The starting design is a nanobody (VHH) that lies against an XRE family transcriptional regulator in two main places. Its CDR2 runs alongside a strand near the target's C-terminus, while CDR1, CDR3 and nearby framework residues hold the N-terminal tail. All structures and binding changes described here are a computational model's predictions rather than experimental observations.

Target sequence: MSEPEQLSLGAVIRDARKERGWSQTALGEKSGVSRPTIARVESDSDVTTATLAKIAEALGLTLELKGRG

Starting nanobody: QVQLVETGGGLVQPGGSLRLSCTASGFTIGKNPLHWVRQAPGKGLEWLSGIFDGDAIAMYADSVKGRFTISRDNAKNTLYLQMNSLQPDDTAVYFCAKGRMSMNSDEGVYWGQGTQVTVSS

In silico complex, binder last:
């Protein structure tokens, strides 16, 4: 469940991880993304859509990407 | 002033469909993170879907994937949730929300008043 006072992209990711009881390290192992990169995503730092897709898949979230062009 | 108003709720039979609308005023929906969240009777809030970076990124919870679709219409400054294959356990008050651009943003989260969806025979 997302915290109602945040609802940033990073907060949604963090809340989904916490709901599963996973550490950032565990999410990194399940997604194939380094723990430092997980920490950057959860603090709303820029990351590639490929990285975001890996994280979302590990969390059981469905990610849809729309082209900008 | 920032305001979000949800419409489109109602009573629908199992297997049915509804489209919810959330019209924003006081800001342009633009690239703001926008979400749908529901609260079933006697339960806490359940995040369902969010749209980020305009509509470049959409995300869905496992509970609604394949059945619900989030979208927006900039000309109408409106967020939508298309809900298909509705079942009784989808019964809830559905809220739209404007999220923070980042966790470090000073802006707050804003909520609509909600719209009731009831799925029953």
């Amino acid at each position: 469940m997302s915290e109602p006072e945040q609802l940033s992209l990073g907060a949604v990711i963090r809340d989904a991880r916490k709901e599963r009881g996973w550490s950032q390290t565990a999410l990194g192992e399940k997604s194939g993304v380094s723990r430092p990169t997980i920490a950057r995503v959860e603090s709303d730092s820029d990351v590639t859509t490929a990285t975001l897709a890996k994280i979302a898949e590990a969390l059981g979230l469905t990610l849809e990407l729309k082209g900008r062009g | 002033q920032v305001q979000l108003v949800e419409t489109g709720g109602g009573l629908v039979q199992p297997g049915g469909s509804l489209r919810l609308s959330c019209t924003a005023s006081g800001f342009t929906i633009g690239k703001n993170p926008l979400h749908w969240v529901r609260q079933a009777p006697g339960k806490g809030l359940e995040w369902l879907s969010g749209i980020f970076d305009g509509d470049a990124i959409a995300m869905y919870a496992d509970s609604v994937k394949g059945r619900f679709t989030i979208s927006r219409d900039n000309a109408k400054n409106t967020l939508y949730l298309q809900m298909n294959s509705l079942q009784p356990d989808d019964t809830a008050v559905y809220f739209c929300a404007k999220g923070r651009m980042s966790m470090n943003s000073d802006e707050g989260v804003y909520w609509g008043q909600g719209t009731q969806v009831t799925v029953s025979s």

Numbering is sequential along each chain, with no antibody scheme applied. The binder's Ala56, Ala58 and Tyr60 form backbone hydrogen bonds with target Lys66, Glu64 and Thr62, as neighbouring strands do in a sheet. Binder Met59 rests on target Leu61 and Leu63, binder Phe52 on target Leu9, and binder Trp47 on target Val12. The target's tail, from Pro4 to Leu7, meets binder His35, Arg100, Val109 and Trp111, and binder Met103 reaches target Ala11, Arg14 and Asp44. Each candidate adds binder mutations to the running best, initially this design, and is compared with it.

The first candidate combines A56G, I57L and M59F in CDR2, and the modelled interaction gets much weaker. No reliable pose emerges, so the new contacts are unknown. Glycine may loosen the backbone that pairs with target Lys66, or phenylalanine may crowd target Leu61 and Leu63, but no single mutation can be blamed.

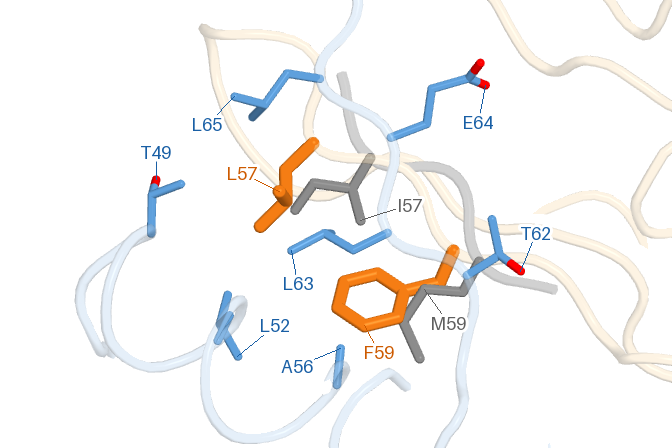
M59F and I57L are shown near target Leu52, Leu63 and Leu65, with old side chains in gray, new ones in orange and target residues in blue. These views use one predicted model apiece and draw its polar contacts as dashes; a bond that most other predictions lack is treated as absent in the text.

H35Y in CDR1, with R100L and M103A in CDR3, also greatly weakens the modelled interaction. Binder His35 and Arg100 hydrogen-bond to the tail's backbone, and Met103 lies on the helix that follows it. With all three altered, the nanobody has no dependable placement, and their effects cannot be separated.

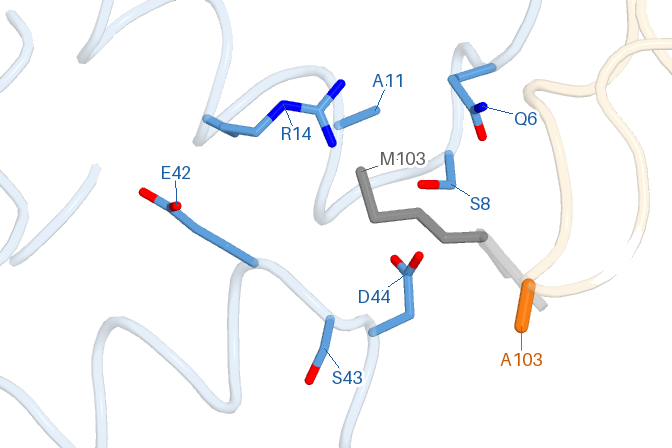
M103A is laid onto the earlier design's pose, near target Ala11, Arg14 and Asp44.

With F52V in CDR2 and A97G and G99S in CDR3, the modelled interaction is far weaker. Valine offers target Leu9 less surface than the original ring, while the other two positions originally only graze target Leu7. Lost packing is plausible, but the pose is too uncertain to show it.

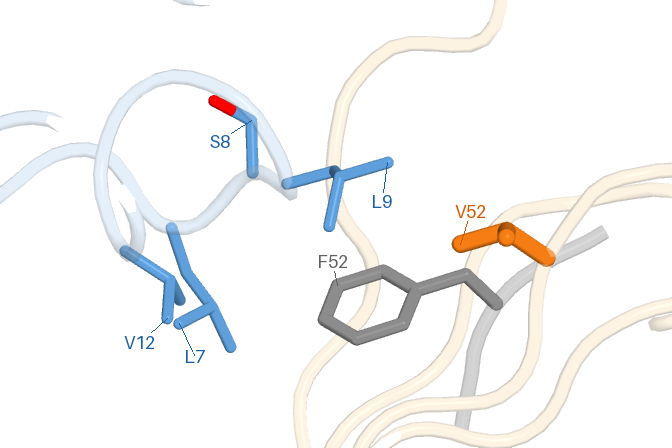
F52V is shown beside target Leu7, Leu9 and Val12.

H35I alone makes the modelled interaction weaker. Isoleucine still touches target Leu7, but its hydrocarbon side chain cannot reproduce histidine's hydrogen bond to that residue's backbone. Binder Val109 also loses target Gln6. These losses apparently outweigh a new backbone bond between binder Arg100 and target Leu7.

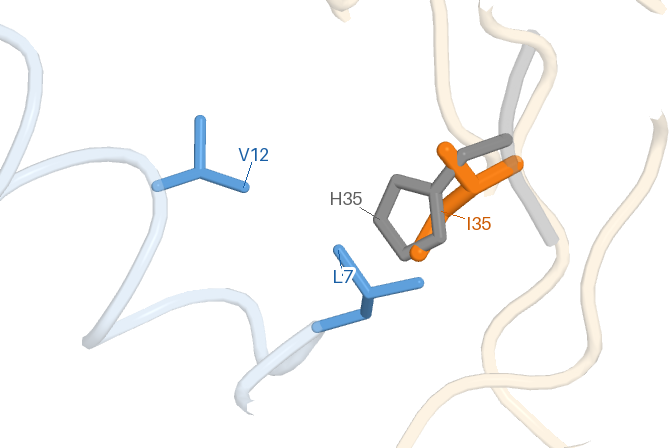
H35I is shown with target Leu7 and Val12.

Next comes I57F in CDR2, and the modelled interaction gets stronger. Isoleucine only brushes the hydrophobic patch formed by target Leu9, Leu52, Leu63 and Leu65, whereas phenylalanine settles against these leucines. Its broad ring probably fills space that the smaller side chain leaves open. Binder Tyr60 also gains a hydrogen bond to target Glu64. I57F is carried forward.

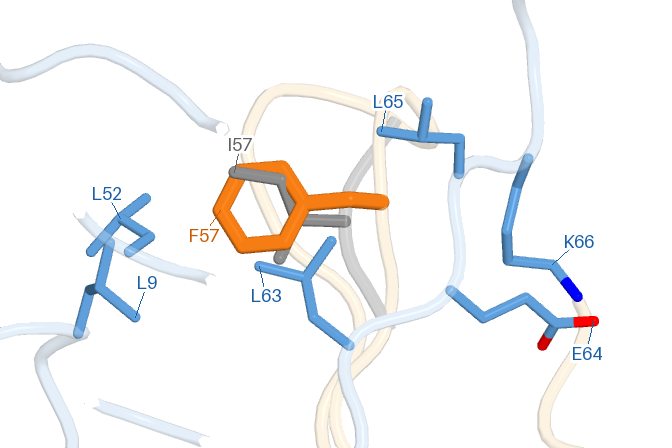
I57F is shown among target Leu9, Leu52, Leu63 and Leu65.

One position along, A58L yields a weaker modelled interaction. Leucine keeps alanine's backbone bond to target Glu64 and its contact with target Lys66, but binder Tyr60 and Ile70 lose their hydrogen bonds to those same residues. The extra bulk seems to disturb its neighbours, a cost that is easy to miss when examining only the mutated residue.

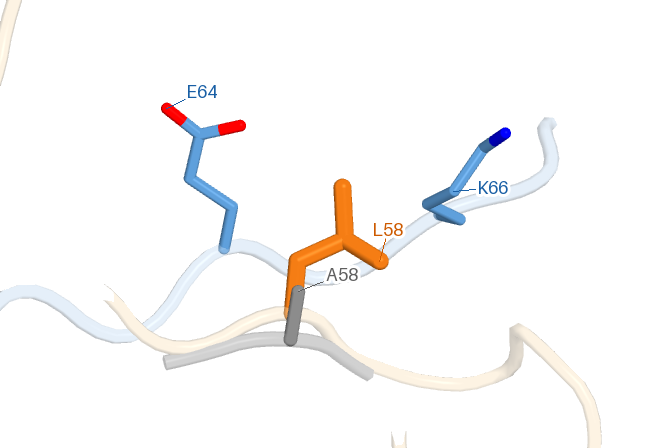
A58L is shown next to target Glu64 and Lys66.

Combining L34M in CDR1 with R100L and M101Q in CDR3 strengthens the modelled interaction. Arg100 lies on target Gln6 and pairs with its backbone, while Leu100 does both with target Leu7, a better hydrophobic match. Binder Met34 has no lasting target contact and Gln101 only skims target Asp44, so position 100 is the likeliest contributor, though it is not isolated. Binder Met59 gains target Ala56, and binder His35 loses its hydrogen bond, which is evidently dispensable in this setting. All three mutations join the running best.

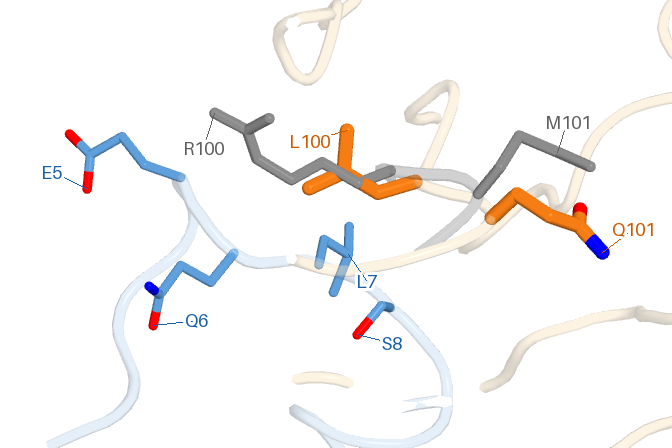
R100L and M101Q are shown along target Glu5 to Ser8.

The modelled interaction becomes much weaker with F52L, L100V and S102A together. Binder Leu52 still meets target Leu9, and Ala102 now rests on target Asp44. Val100 keeps the backbone bond but shifts its packing from target Leu7 to Ser8. Giving up that leucine pairing may contribute, although the other mutations could matter too.

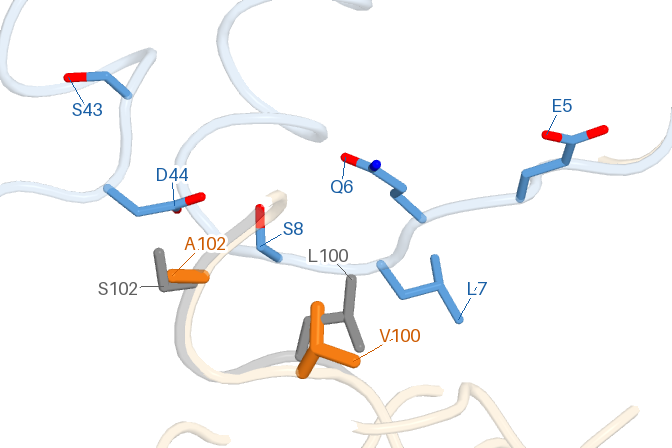
L100V and S102A are shown with target Leu7, Ser8, Ser43 and Asp44.

S102I by itself leaves the modelled interaction far weaker. The small, polar serine sits at the fringe of target Ser43 and Asp44, and with isoleucine no trustworthy pose is found. A branched hydrophobic group may suit this polar edge poorly or distort CDR3.

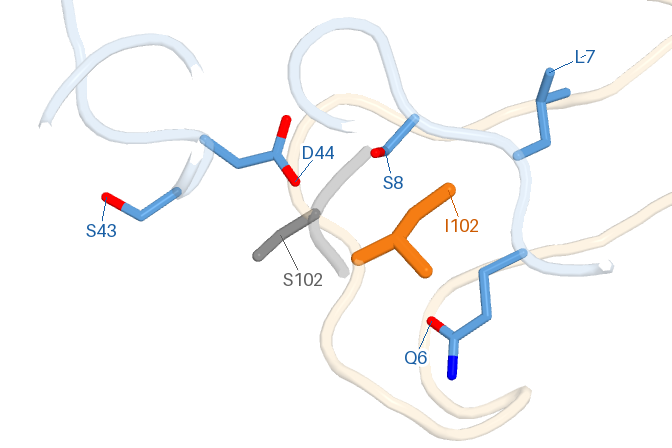
S102I is shown near target Gln6, Ser43 and Asp44.

A candidate carrying D55Y and A58R in CDR2 and V109F in CDR3 has a much weaker modelled interaction. Arg58 brings a positive charge close to target Lys66, and the hydrogen bonds lost with A58L disappear again, suggesting both repulsion and crowding. Tyr55 hardly reaches the target, and Phe109's wider contact with the tail does not rescue the combination.

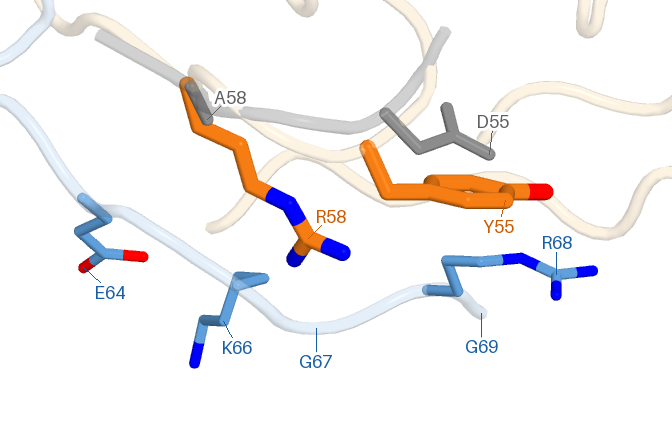
A58R and D55Y are shown with target Glu64, Lys66 and Arg68.

F57D weakens the modelled interaction sharply. No convincing pose remains, but the chemistry suggests a reason. Aspartate removes the ring from the target's leucine patch and offers a charge that is costly to bury without a partner.

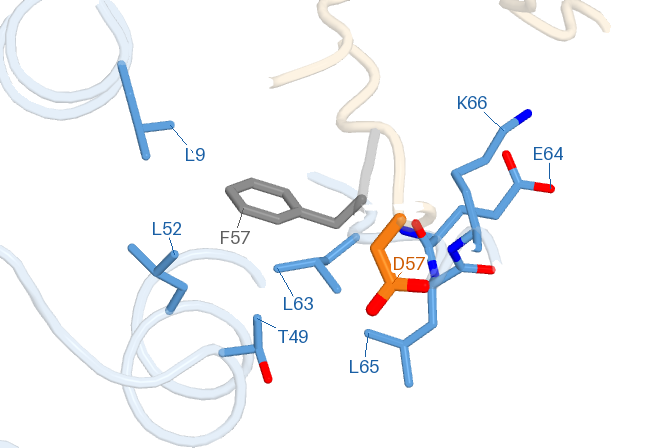
F57D is laid onto the earlier design's pose, among target Leu9, Leu52, Leu63 and Leu65.

With S102E, the modelled interaction stays about the same. Glutamate touches target Asp44 more fully than serine does, and binder Met103 and Asn104 add contacts with target Gln6. Proximity of the two acids may offset those gains. Since this longer, polar residue is tolerated, size alone is unlikely to explain S102I. The running best keeps serine.

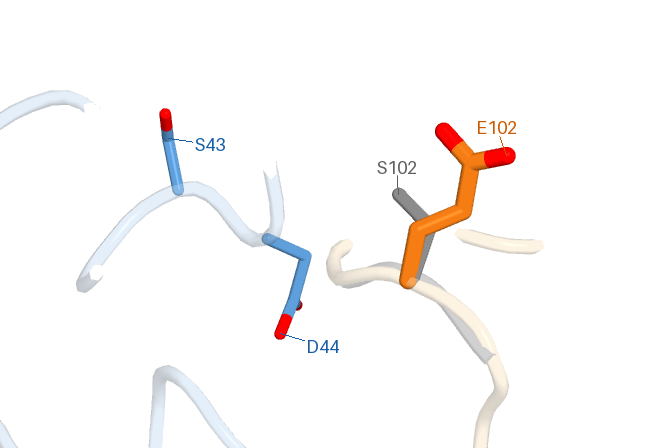
S102E is shown beside target Ser43 and Asp44.

D55Y, A97V and V109W together make the modelled interaction much weaker. Tyr55 now reaches target Leu9, Val47 and Leu52, Val97 meets target Leu7, and Trp109 covers target Pro4 to Gln6. However, binder positions 100, 109 and 111 all lose their packing against target Leu7. The larger side chains may displace the tail, trading useful contacts for poorer ones.

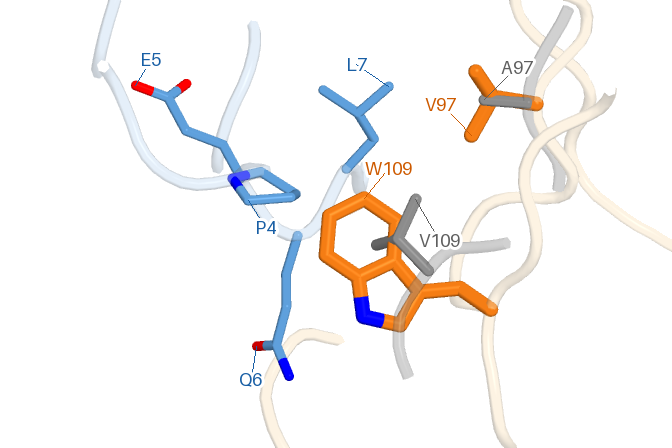
V109W and A97V are shown along target Pro4 to Leu7.

Under F57L, the modelled interaction gets weaker. Within the target's leucine patch, the new side chain holds only Leu63, and binder Leu100 also loses its packing against target Leu7. Hydrophobic character apparently is not enough without the ring's reach.

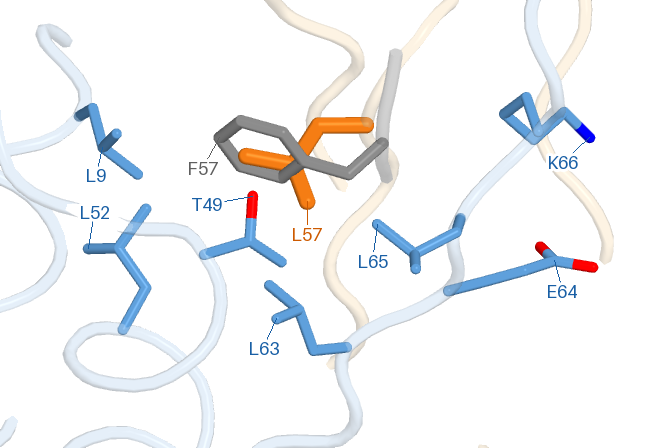
F57L is shown with target Leu9, Leu52, Leu63 and Leu65.

F52I leaves the modelled interaction essentially unchanged. Isoleucine preserves the contact with target Leu9, so a ring does not seem essential here. The framework picks up target Met1 while binder Met59 loses target Ala56, with no net benefit. Phe52 stays in the running best.

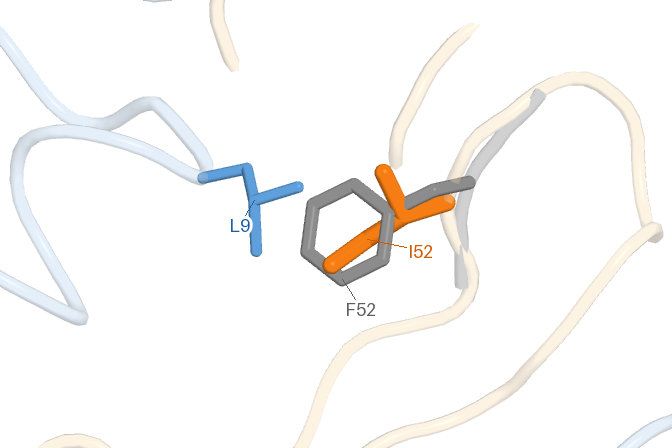
F52I is shown against target Leu9.

For L100F, the result is a far weaker modelled interaction. Phenylalanine retains both the backbone bond and the packing with target Leu7, and adds target Gln6 and Ser8. The contacts do not explain the loss, though fitting a rigid ring here might strain the loop or the tail.

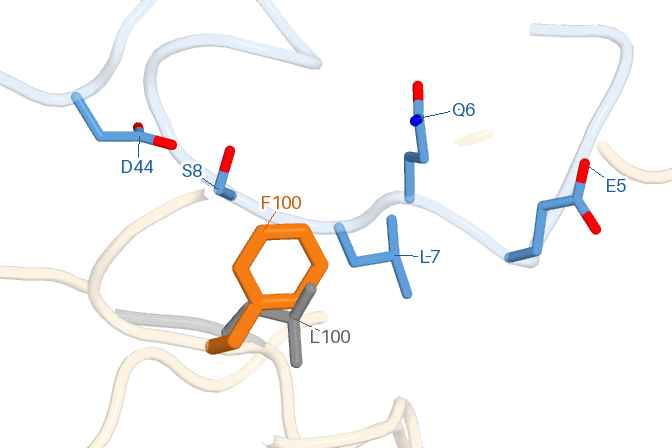
L100F is shown near target Gln6, Leu7 and Ser8.

After F57S, the modelled interaction is much weaker. The nanobody can no longer be placed with confidence. Serine is small and polar, and presumably leaves the target's leucines uncovered, so a substitution here need not be charged to be costly.

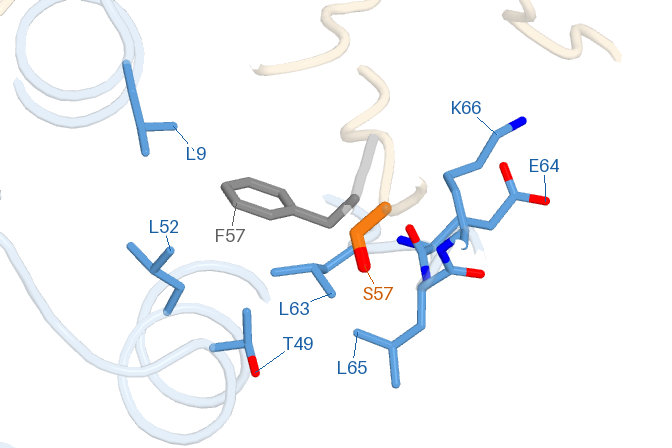
F57S is laid onto the earlier design's pose, near target Leu9, Leu52, Leu63 and Leu65.

F57I restores the starting residue, and the modelled interaction weakens. Like leucine, isoleucine keeps only target Leu63 from the patch, and the return of binder His35's hydrogen bond does not compensate. The predictions at position 57 thus put phenylalanine first, smaller aliphatic residues next, and small polar or charged ones last.

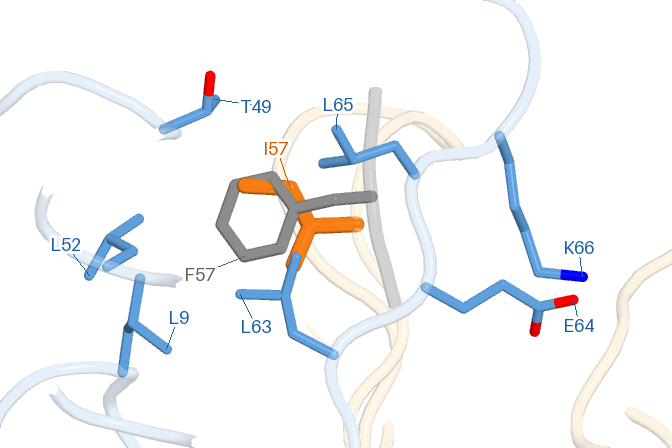
F57I is shown among target Leu9, Leu52, Leu63 and Leu65.

F52Y makes the modelled interaction stronger. Tyrosine rests on target Leu9 as phenylalanine does, with no hydrogen bond to the target evident for its hydroxyl. Binder Val37 and Trp111 gain contact with target Met1, and binder Leu45 pairs with that residue's backbone. Similar Met1 contacts accompany F52I without a benefit, so they do not fully explain the gain. F52Y is kept.

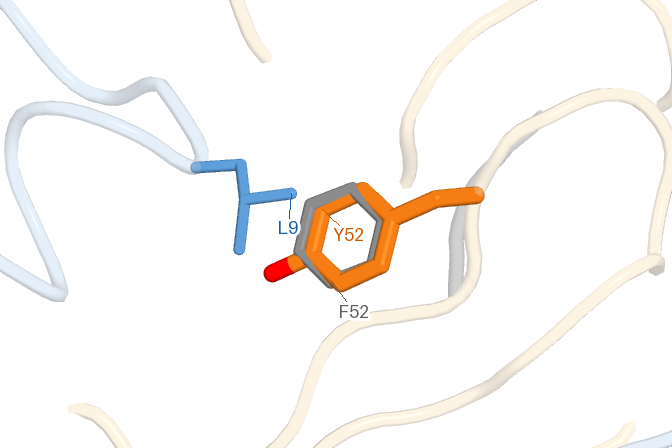
F52Y is shown against target Leu9.

The best design overall carries L34M, F52Y, I57F, R100L and M101Q. Its modelled interaction is much stronger than that of the start, and its interface is predicted with confidence.

Final nanobody: QVQLVETGGGLVQPGGSLRLSCTASGFTIGKNPMHWVRQAPGKGLEWLSGIYDGDAFAMYADSVKGRFTISRDNAKNTLYLQMNSLQPDDTAVYFCAKGLQSMNSDEGVYWGQGTQVTVSS

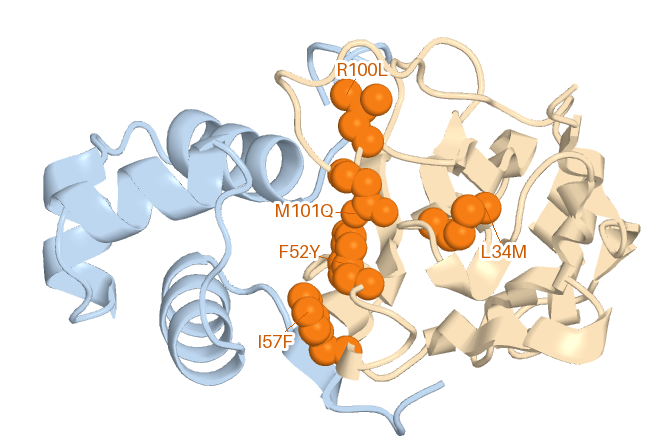
The whole final complex is shown with the target in pale blue, the binder in pale orange and side chains that differ from the start as orange spheres.

Against this target, the predictions favor a binder that pairs its backbone with the strand from target Thr62 to Lys66 and covers the adjacent leucines. That calls for phenylalanine at binder position 57 and a small alanine at 58, with Met59 and Tyr60 continuing along the strand. At binder position 52, over target Leu9, tyrosine does best of the residues tried. On the tail, the predictions favor enclosing target Leu7 with a medium-sized hydrophobic Leu100, supported by binder His35, Val109 and Trp111. Binder position 102 is best kept polar, beside a Met103 that reaches the target's first helix.

The predictions disfavor smaller or polar residues at binder position 57, bulk and probably positive charge at 58, isoleucine at 35 or 102, and phenylalanine at 100. Large aromatics at 109 also fare poorly, though only tested in combinations. Added contacts are a poor guide on their own, especially when they come at the expense of the hold on target Leu7 or the hydrogen bonds along the strand.